# Tuning a nanobody against a DUF1934 protein

The starting design is a 114-residue nanobody, modelled with its CDR3 loop lying against the strands of a DUF1934 domain-containing protein from a Clostridiales bacterium.

Target: MMKDVVISLHSTQNTGTDEEDTIDFSTDGMYTYDGENACITYLESEVTGLTGTRTSVIVMPDRVSVQRDGFITSRMFFMEGEKTSFLYDTPAGTATMSVRARSIKKDFNESGGTLELDYVLDLEHAVVSRNKLRLDIRQIGQ

Starting nanobody: QVQLVESGGGLVQVGGSLRLSCVVSGSVSIRGFMGWYRQAPGKRREMVADILVNGRALYAGSVKGRFTISRDNAKKTSYLQMNNVKPEDTGVYYCRLGIFYGYWGQGTQVTVSS

Numbering runs sequentially along each chain, not by an antibody scheme. In CDR3, Ile99, Phe100 and Tyr101 rest on largely hydrophobic target side chains, while Gly102 and Tyr103 form hydrogen bonds. CDR1, CDR2 and the framework supply the surrounding contacts.

Every structure here is a prediction, and every effect on binding is computed from it rather than measured. Each trial mutates the best design so far, and mutations carry forward only where stated.

## 1. Arginine 56 to isoleucine, tyrosine 101 to threonine

Arg56 in CDR2 forms a salt bridge with target Glu124. Tyr101 lies against target Leu9, Ser11, Ile23, Thr48 and Leu50 and hydrogen-bonds to Arg68. Under these mutations, predicted binding is far worse. The variant cannot be placed reliably, and the lost charge and lost ring could each be responsible.

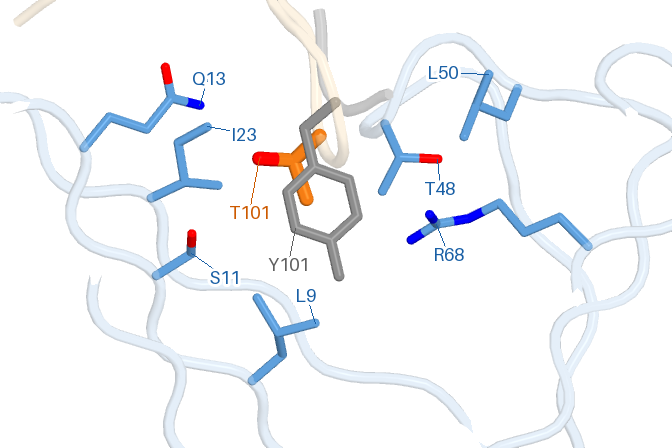
Tyrosine 101 to threonine near target Leu9, Ile23 and Arg68, with the old side chain gray, the new one orange and target residues blue. In every panel, a dashed line is a polar contact in that particular model; the description keeps to bonds found in a majority of the models.

## 2. Tyrosine 103 to alanine

Tyr103 hydrogen-bonds to target Asp21. What happens to computed binding with alanine is that it falls steeply, leaving no dependable pose. A methyl group cannot reach or bond to the carboxylate, which may explain the loss.

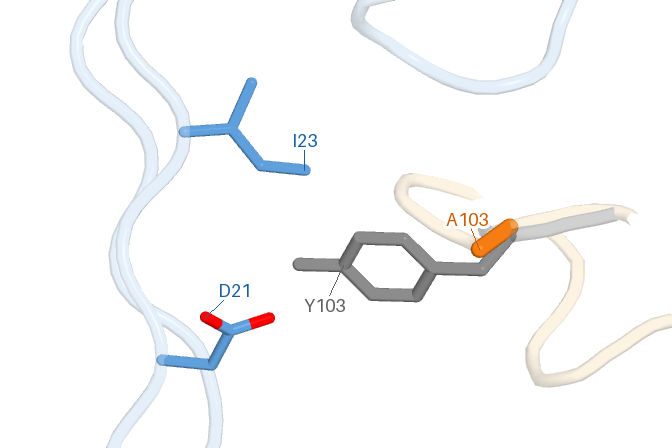
Tyrosine 103 to alanine, laid onto the earlier design's pose, with target Asp21 and Ile23.

## 3. Arginine 56 to asparagine, arginine 96 to leucine

Arg56 pairs with target Glu124, while Arg96 in CDR3 only grazes target Gly49, Leu50, Ile72 and Tyr88. Relative to the best design so far, the pair is predicted to strongly disfavor complex formation. The pose becomes uncertain. Two positive charges disappear together, so neither can be singled out.

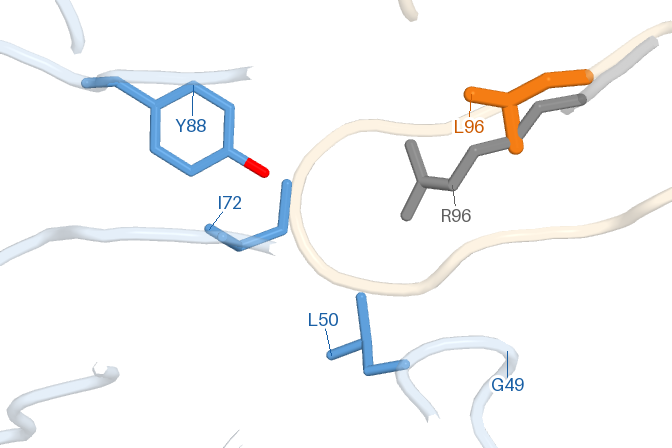
Arginine 96 to leucine, with target Gly49, Leu50, Ile72 and Tyr88.

## 4. Tyrosine 101 to serine

The Tyr101 ring spans the target patch around Leu9, Ile23 and Leu50. Under serine, modelled binding is worse, with no clear placement. Serine keeps a hydroxyl but is probably too short to cover the patch or reach target Arg68.

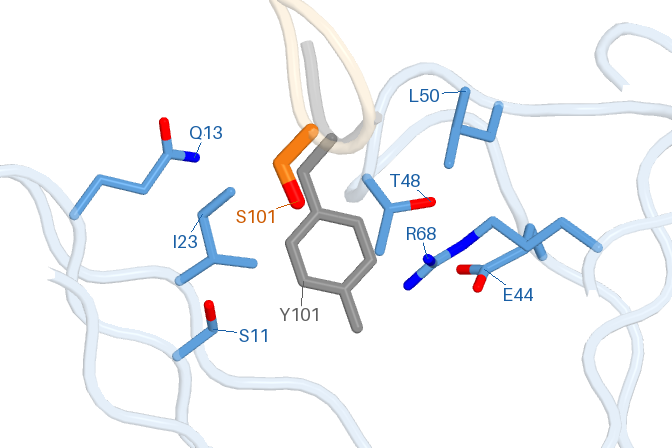
Tyrosine 101 to serine, with target Ile23, Thr48, Leu50 and Arg68.

## 5. Arginine 96 to valine

Arg96 brushes the target around Gly49 and Ile72. With valine, predicted binding drops sharply, and no convincing pose emerges. Such light contacts do not explain the result. Arginine's length or charge may help hold CDR3 in shape.

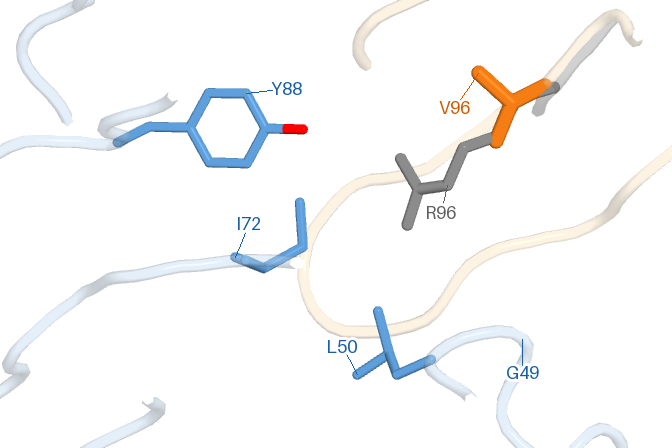
Arginine 96 to valine, with target Gly49, Leu50, Ile72 and Tyr88.

## 6. Isoleucine 99 to glycine, tyrosine 101 to threonine

Ile99 nestles against target Met97, Leu121 and Val128, and Tyr101 covers the Ile23 patch. In the prediction, these mutations strongly disfavor the complex, whose arrangement is left unresolved. The likely cost is lost packing on both sides of the nanobody's Phe100, perhaps with added flexibility from glycine.

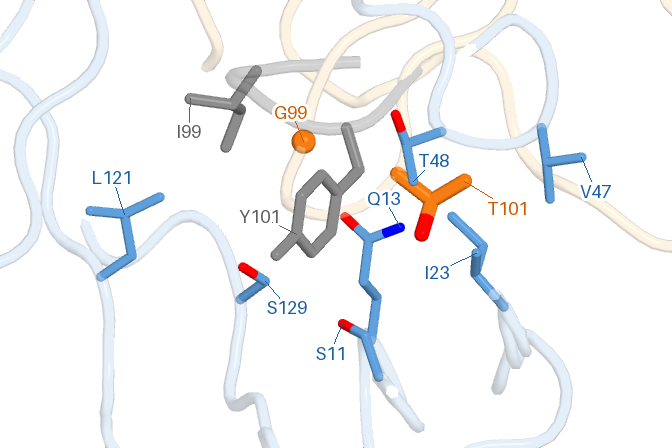
Tyrosine 101 to threonine and isoleucine 99 to glycine, laid onto the earlier design's pose, with target Ile23, Thr48 and Leu121.

## 7. Tyrosine 101 to threonine

This trial isolates the swap at Tyr101, which contacts target Ile23, Leu50 and Arg68, among others. Under threonine alone, computed binding is worse and the pose unreliable. Like serine, it seems too small to replace the ring. Trials 1 and 6 fall further, suggesting that their mutations at Arg56 and Ile99 add costs of their own.

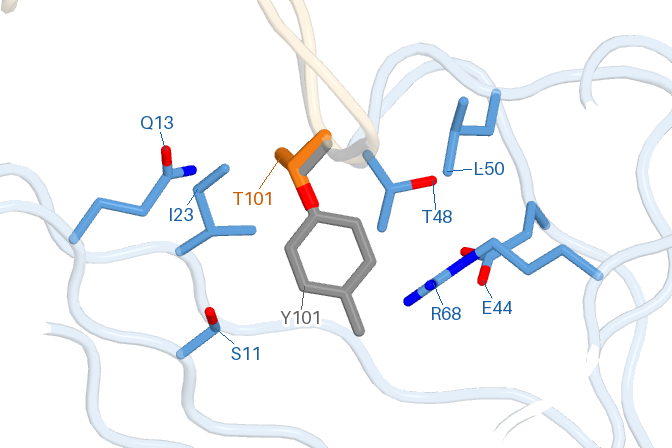
Tyrosine 101 to threonine, with target Ser11, Ile23, Leu50 and Arg68.

## 8. Serine 29 to arginine

Ser29 in CDR1 sits against target Glu19. With arginine, predicted binding goes down, and the nanobody finds no settled position. A positive charge beside glutamate looks attractive, but this long side chain may not fit the space.

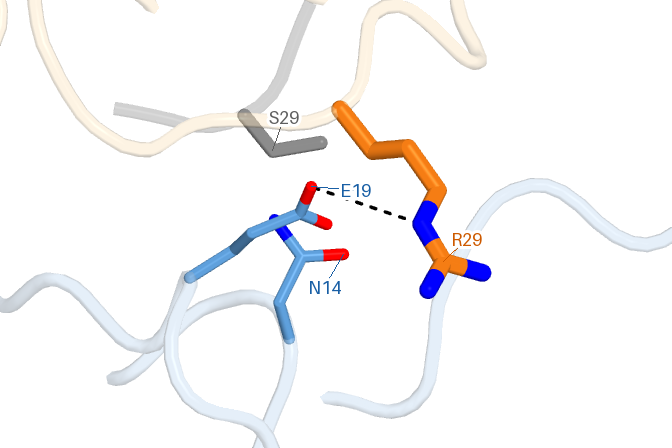
Serine 29 to arginine, with target Asn14 and Glu19.

## 9. Tyrosine 103 to asparagine

Tyr103 supplies a hydrogen bond to target Asp21. Relative to the best design so far, asparagine seems to disfavor the modelled complex, and its placement is doubtful. The loss is milder than with alanine. An amide can donate a hydrogen bond, but probably lacks tyrosine's reach.

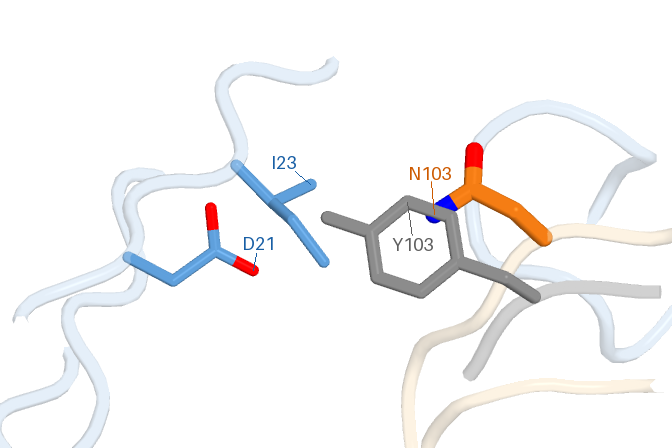
Tyrosine 103 to asparagine, with target Asp21 and Ile23.

## 10. Tyrosine 59 to methionine

Tyr59 in CDR2 makes only glancing contact with target Ala92. Under methionine, predicted binding is better, and Met59 carries forward. It touches Ala92 just as lightly. Elsewhere, Ile99 gains packing on target Tyr88, while Phe100 loses it on target Leu121. The local contacts do not explain the gain, which may reflect a small shift in how the nanobody sits.

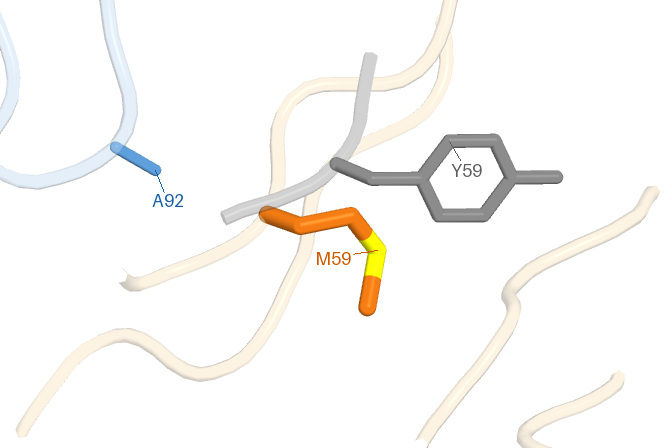
Tyrosine 59 to methionine, with target Ala92.

## 11. Tyrosine 101 to threonine, tyrosine 103 to valine

Tyr101 still covers the target patch around Ile23, and Tyr103 bonds to target Asp21. With both replaced, computed binding plunges, and no trustworthy pose remains. This fits the earlier single mutations at these positions, although valine's own share is unknown.

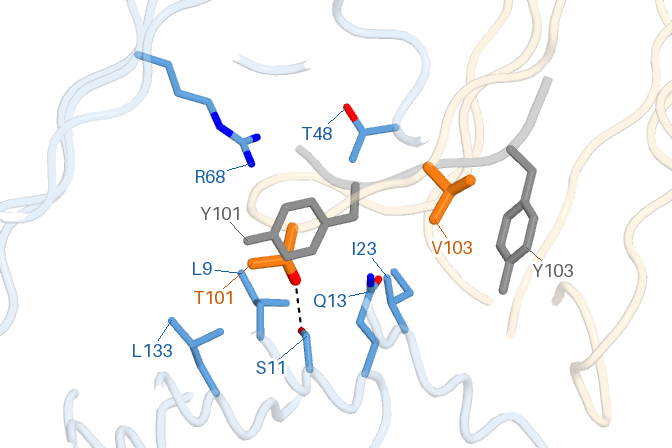
Tyrosine 101 to threonine and tyrosine 103 to valine, with target Leu9, Ile23, Thr48 and Arg68.

## 12. Tyrosine 101 to isoleucine

Tyr101 contacts both nonpolar and polar target residues, including Leu9, Ile23, Ser11 and Thr48. Isoleucine is predicted to strongly disfavor complex formation, leaving the pose undetermined. Neither a small hydroxyl-bearing residue nor a branched hydrophobic one substitutes well, so the site probably needs tyrosine's long, flat shape, perhaps with its polar tip.

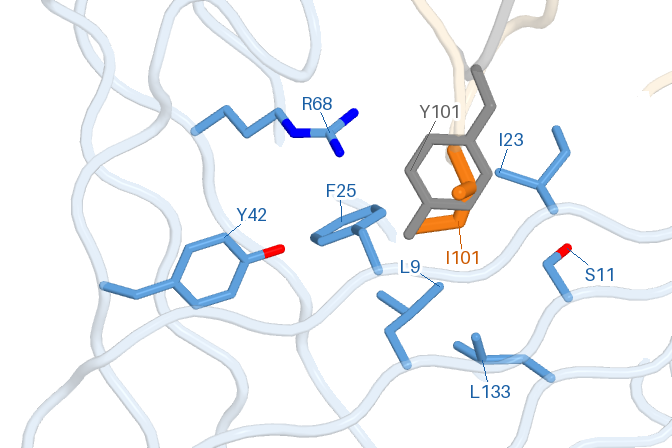
Tyrosine 101 to isoleucine, with target Leu9, Ile23, Phe25 and Arg68.

## 13. Serine 29 to asparagine

Ser29 rests on target Glu19. Under asparagine, modelled binding is better, and Asn29 joins Met59 in the best design so far.

Asn29 keeps the Glu19 contact, packs against target Asn14, and hydrogen-bonds to both Asn14 and the target's Val128 backbone. The nanobody's Arg31 gains a salt bridge with Glu19 and its own bond to that backbone, and Met59 now bonds backbone to backbone with target Ala92. A compact amide seems to reach polar partners without the crowding that arginine may cause.

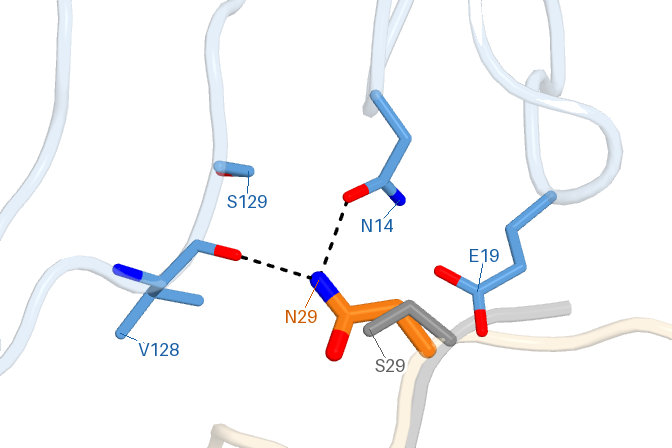
Serine 29 to asparagine, with target Asn14, Glu19 and Val128.

## 14. Methionine 59 to phenylalanine, isoleucine 99 to aspartate

Met59 has its backbone bond to target Ala92. Ile99 packs against target Tyr88, Met97, Leu121 and Val128, with a backbone hydrogen bond to Tyr88. With these mutations, predicted binding falls a long way, and the pose is uncertain. Burying a carboxylate among hydrophobic residues is a plausible cause, but the restored ring at 59 may contribute.

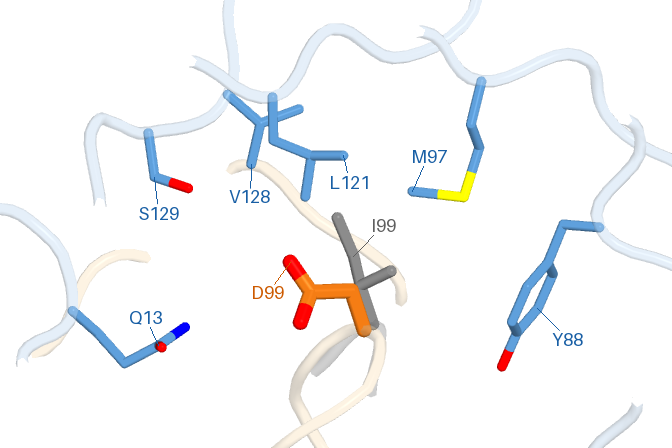
Isoleucine 99 to aspartate, with target Tyr88, Met97, Leu121 and Val128.

## 15. Valine 28 to alanine, leucine 52 to threonine

Val28 in CDR1 skims target Glu19, and Leu52 in CDR2 leans on target Leu123 and Glu124. Relative to the best design so far, the pair is predicted to strongly favor complex formation, and both mutations carry forward.

Ala28 still skims Glu19, while Thr52 keeps Leu123 but no longer packs against Glu124. The nanobody's Ile99 gains contact with Leu123, and its Ser27 loses a hydrogen bond to the target's Asp18 backbone. Smaller side chains may let the loops settle better, but neither mutation can take the credit alone.

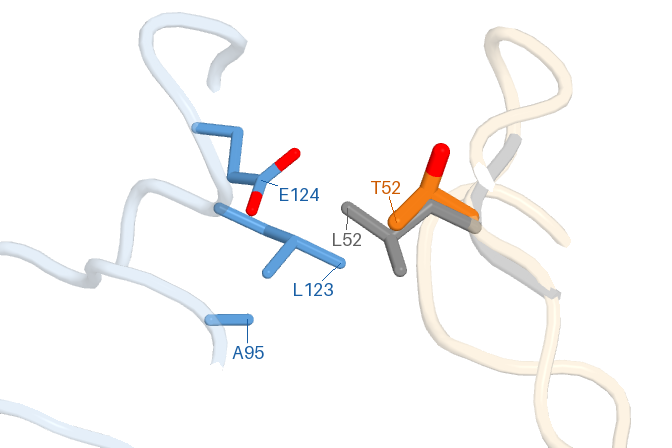
Leucine 52 to threonine, with target Ala95, Leu123 and Glu124.

## 16. Phenylalanine 100 to glycine

Phe100 fills a target pocket lined by Arg68, Ile72, Ser74, Met76, Phe86, Tyr88 and Leu121. Under glycine, computed binding is worse. Gly100 only brushes target Thr48, Leu50 and Arg68. Tyr101 gains packing on Arg68, but Ile99 loses both its packing and its hydrogen bond with Tyr88. The ring apparently positions its neighbors as well as filling the pocket.

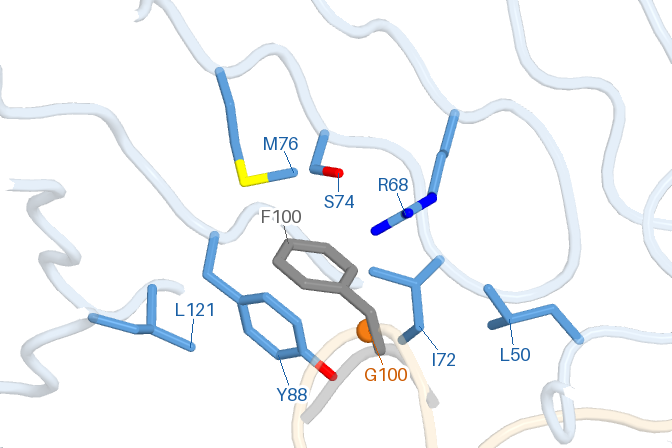
Phenylalanine 100 to glycine, with target Arg68, Ile72, Met76 and Tyr88.

## 17. Serine 27 to tyrosine, arginine 96 to leucine

Ser27 in CDR1 lightly touches target Asp18 and Glu19, and Arg96 now lies against target Phe71. With these mutations, predicted binding goes down sharply.

Tyr27 packs against Asp18, but Leu96 has no stable target contact. Phe100 loses target Ser74, Tyr101 loses target Leu50, and Gly102 loses its backbone bond to target Thr48. Together with trial 5, this suggests that Arg96 supports CDR3, though an effect of Tyr27 cannot be excluded.

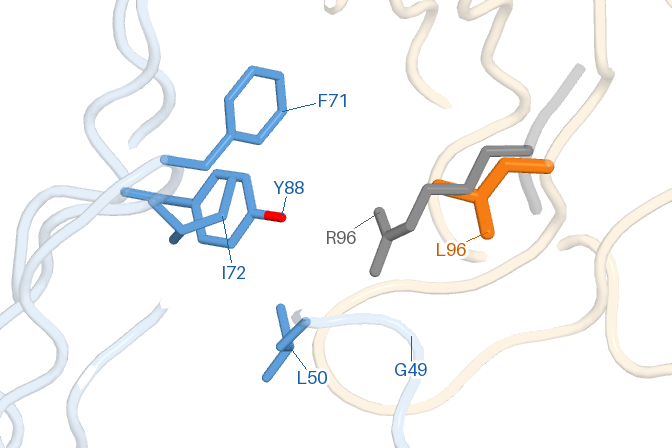
Arginine 96 to leucine, with target Gly49, Leu50, Phe71 and Ile72.

## The resulting design

The best design overall comes from trial 15 and carries Ala28, Asn29, Thr52 and Met59. It is predicted to bind far better than the start, with a confidently modelled interface.

Final nanobody: QVQLVESGGGLVQVGGSLRLSCVVSGSANIRGFMGWYRQAPGKRREMVADITVNGRALMAGSVKGRFTISRDNAKKTSYLQMNNVKPEDTGVYYCRLGIFYGYWGQGTQVTVSS

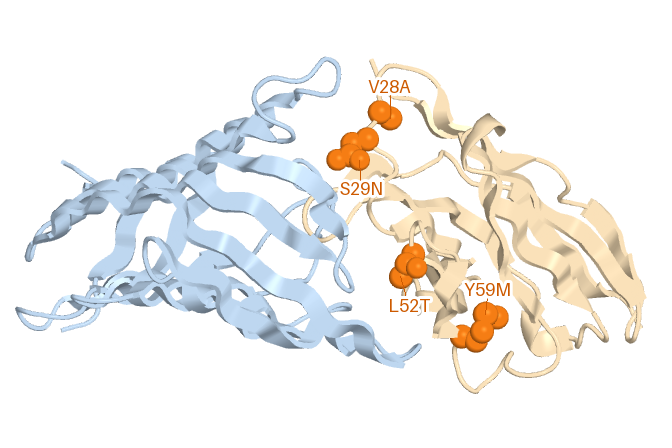
The final complex, with the target pale blue, the nanobody pale orange and the side chains that differ from the start as orange spheres.

## What this target wants

The predictions favor an intact CDR3: hydrophobic Ile99 against target Tyr88, Met97 and Leu123, aromatic Phe100 in the pocket around target Met76 and Phe86, Tyr101 across target Ile23 and Leu50, and Tyr103 reaching target Asp21. Arg96 appears important despite its modest contacts. The nanobody's Gly102 and Trp104 add bonds to the target backbone at Thr48 and Gly49.

Around that core, they favor a compact amide at nanobody position 29, with Arg31 beside it pairing with target Glu19. They also favor methionine at 59 and the smaller pair Ala28 and Thr52. Arg56, opposite target Glu124, looks worth keeping, although it is never mutated alone.

The predictions argue against shrinking the CDR3 aromatics, replacing Arg96 with an aliphatic residue or putting arginine at 29. Less directly, they also disfavor glycine or a negative charge at 99.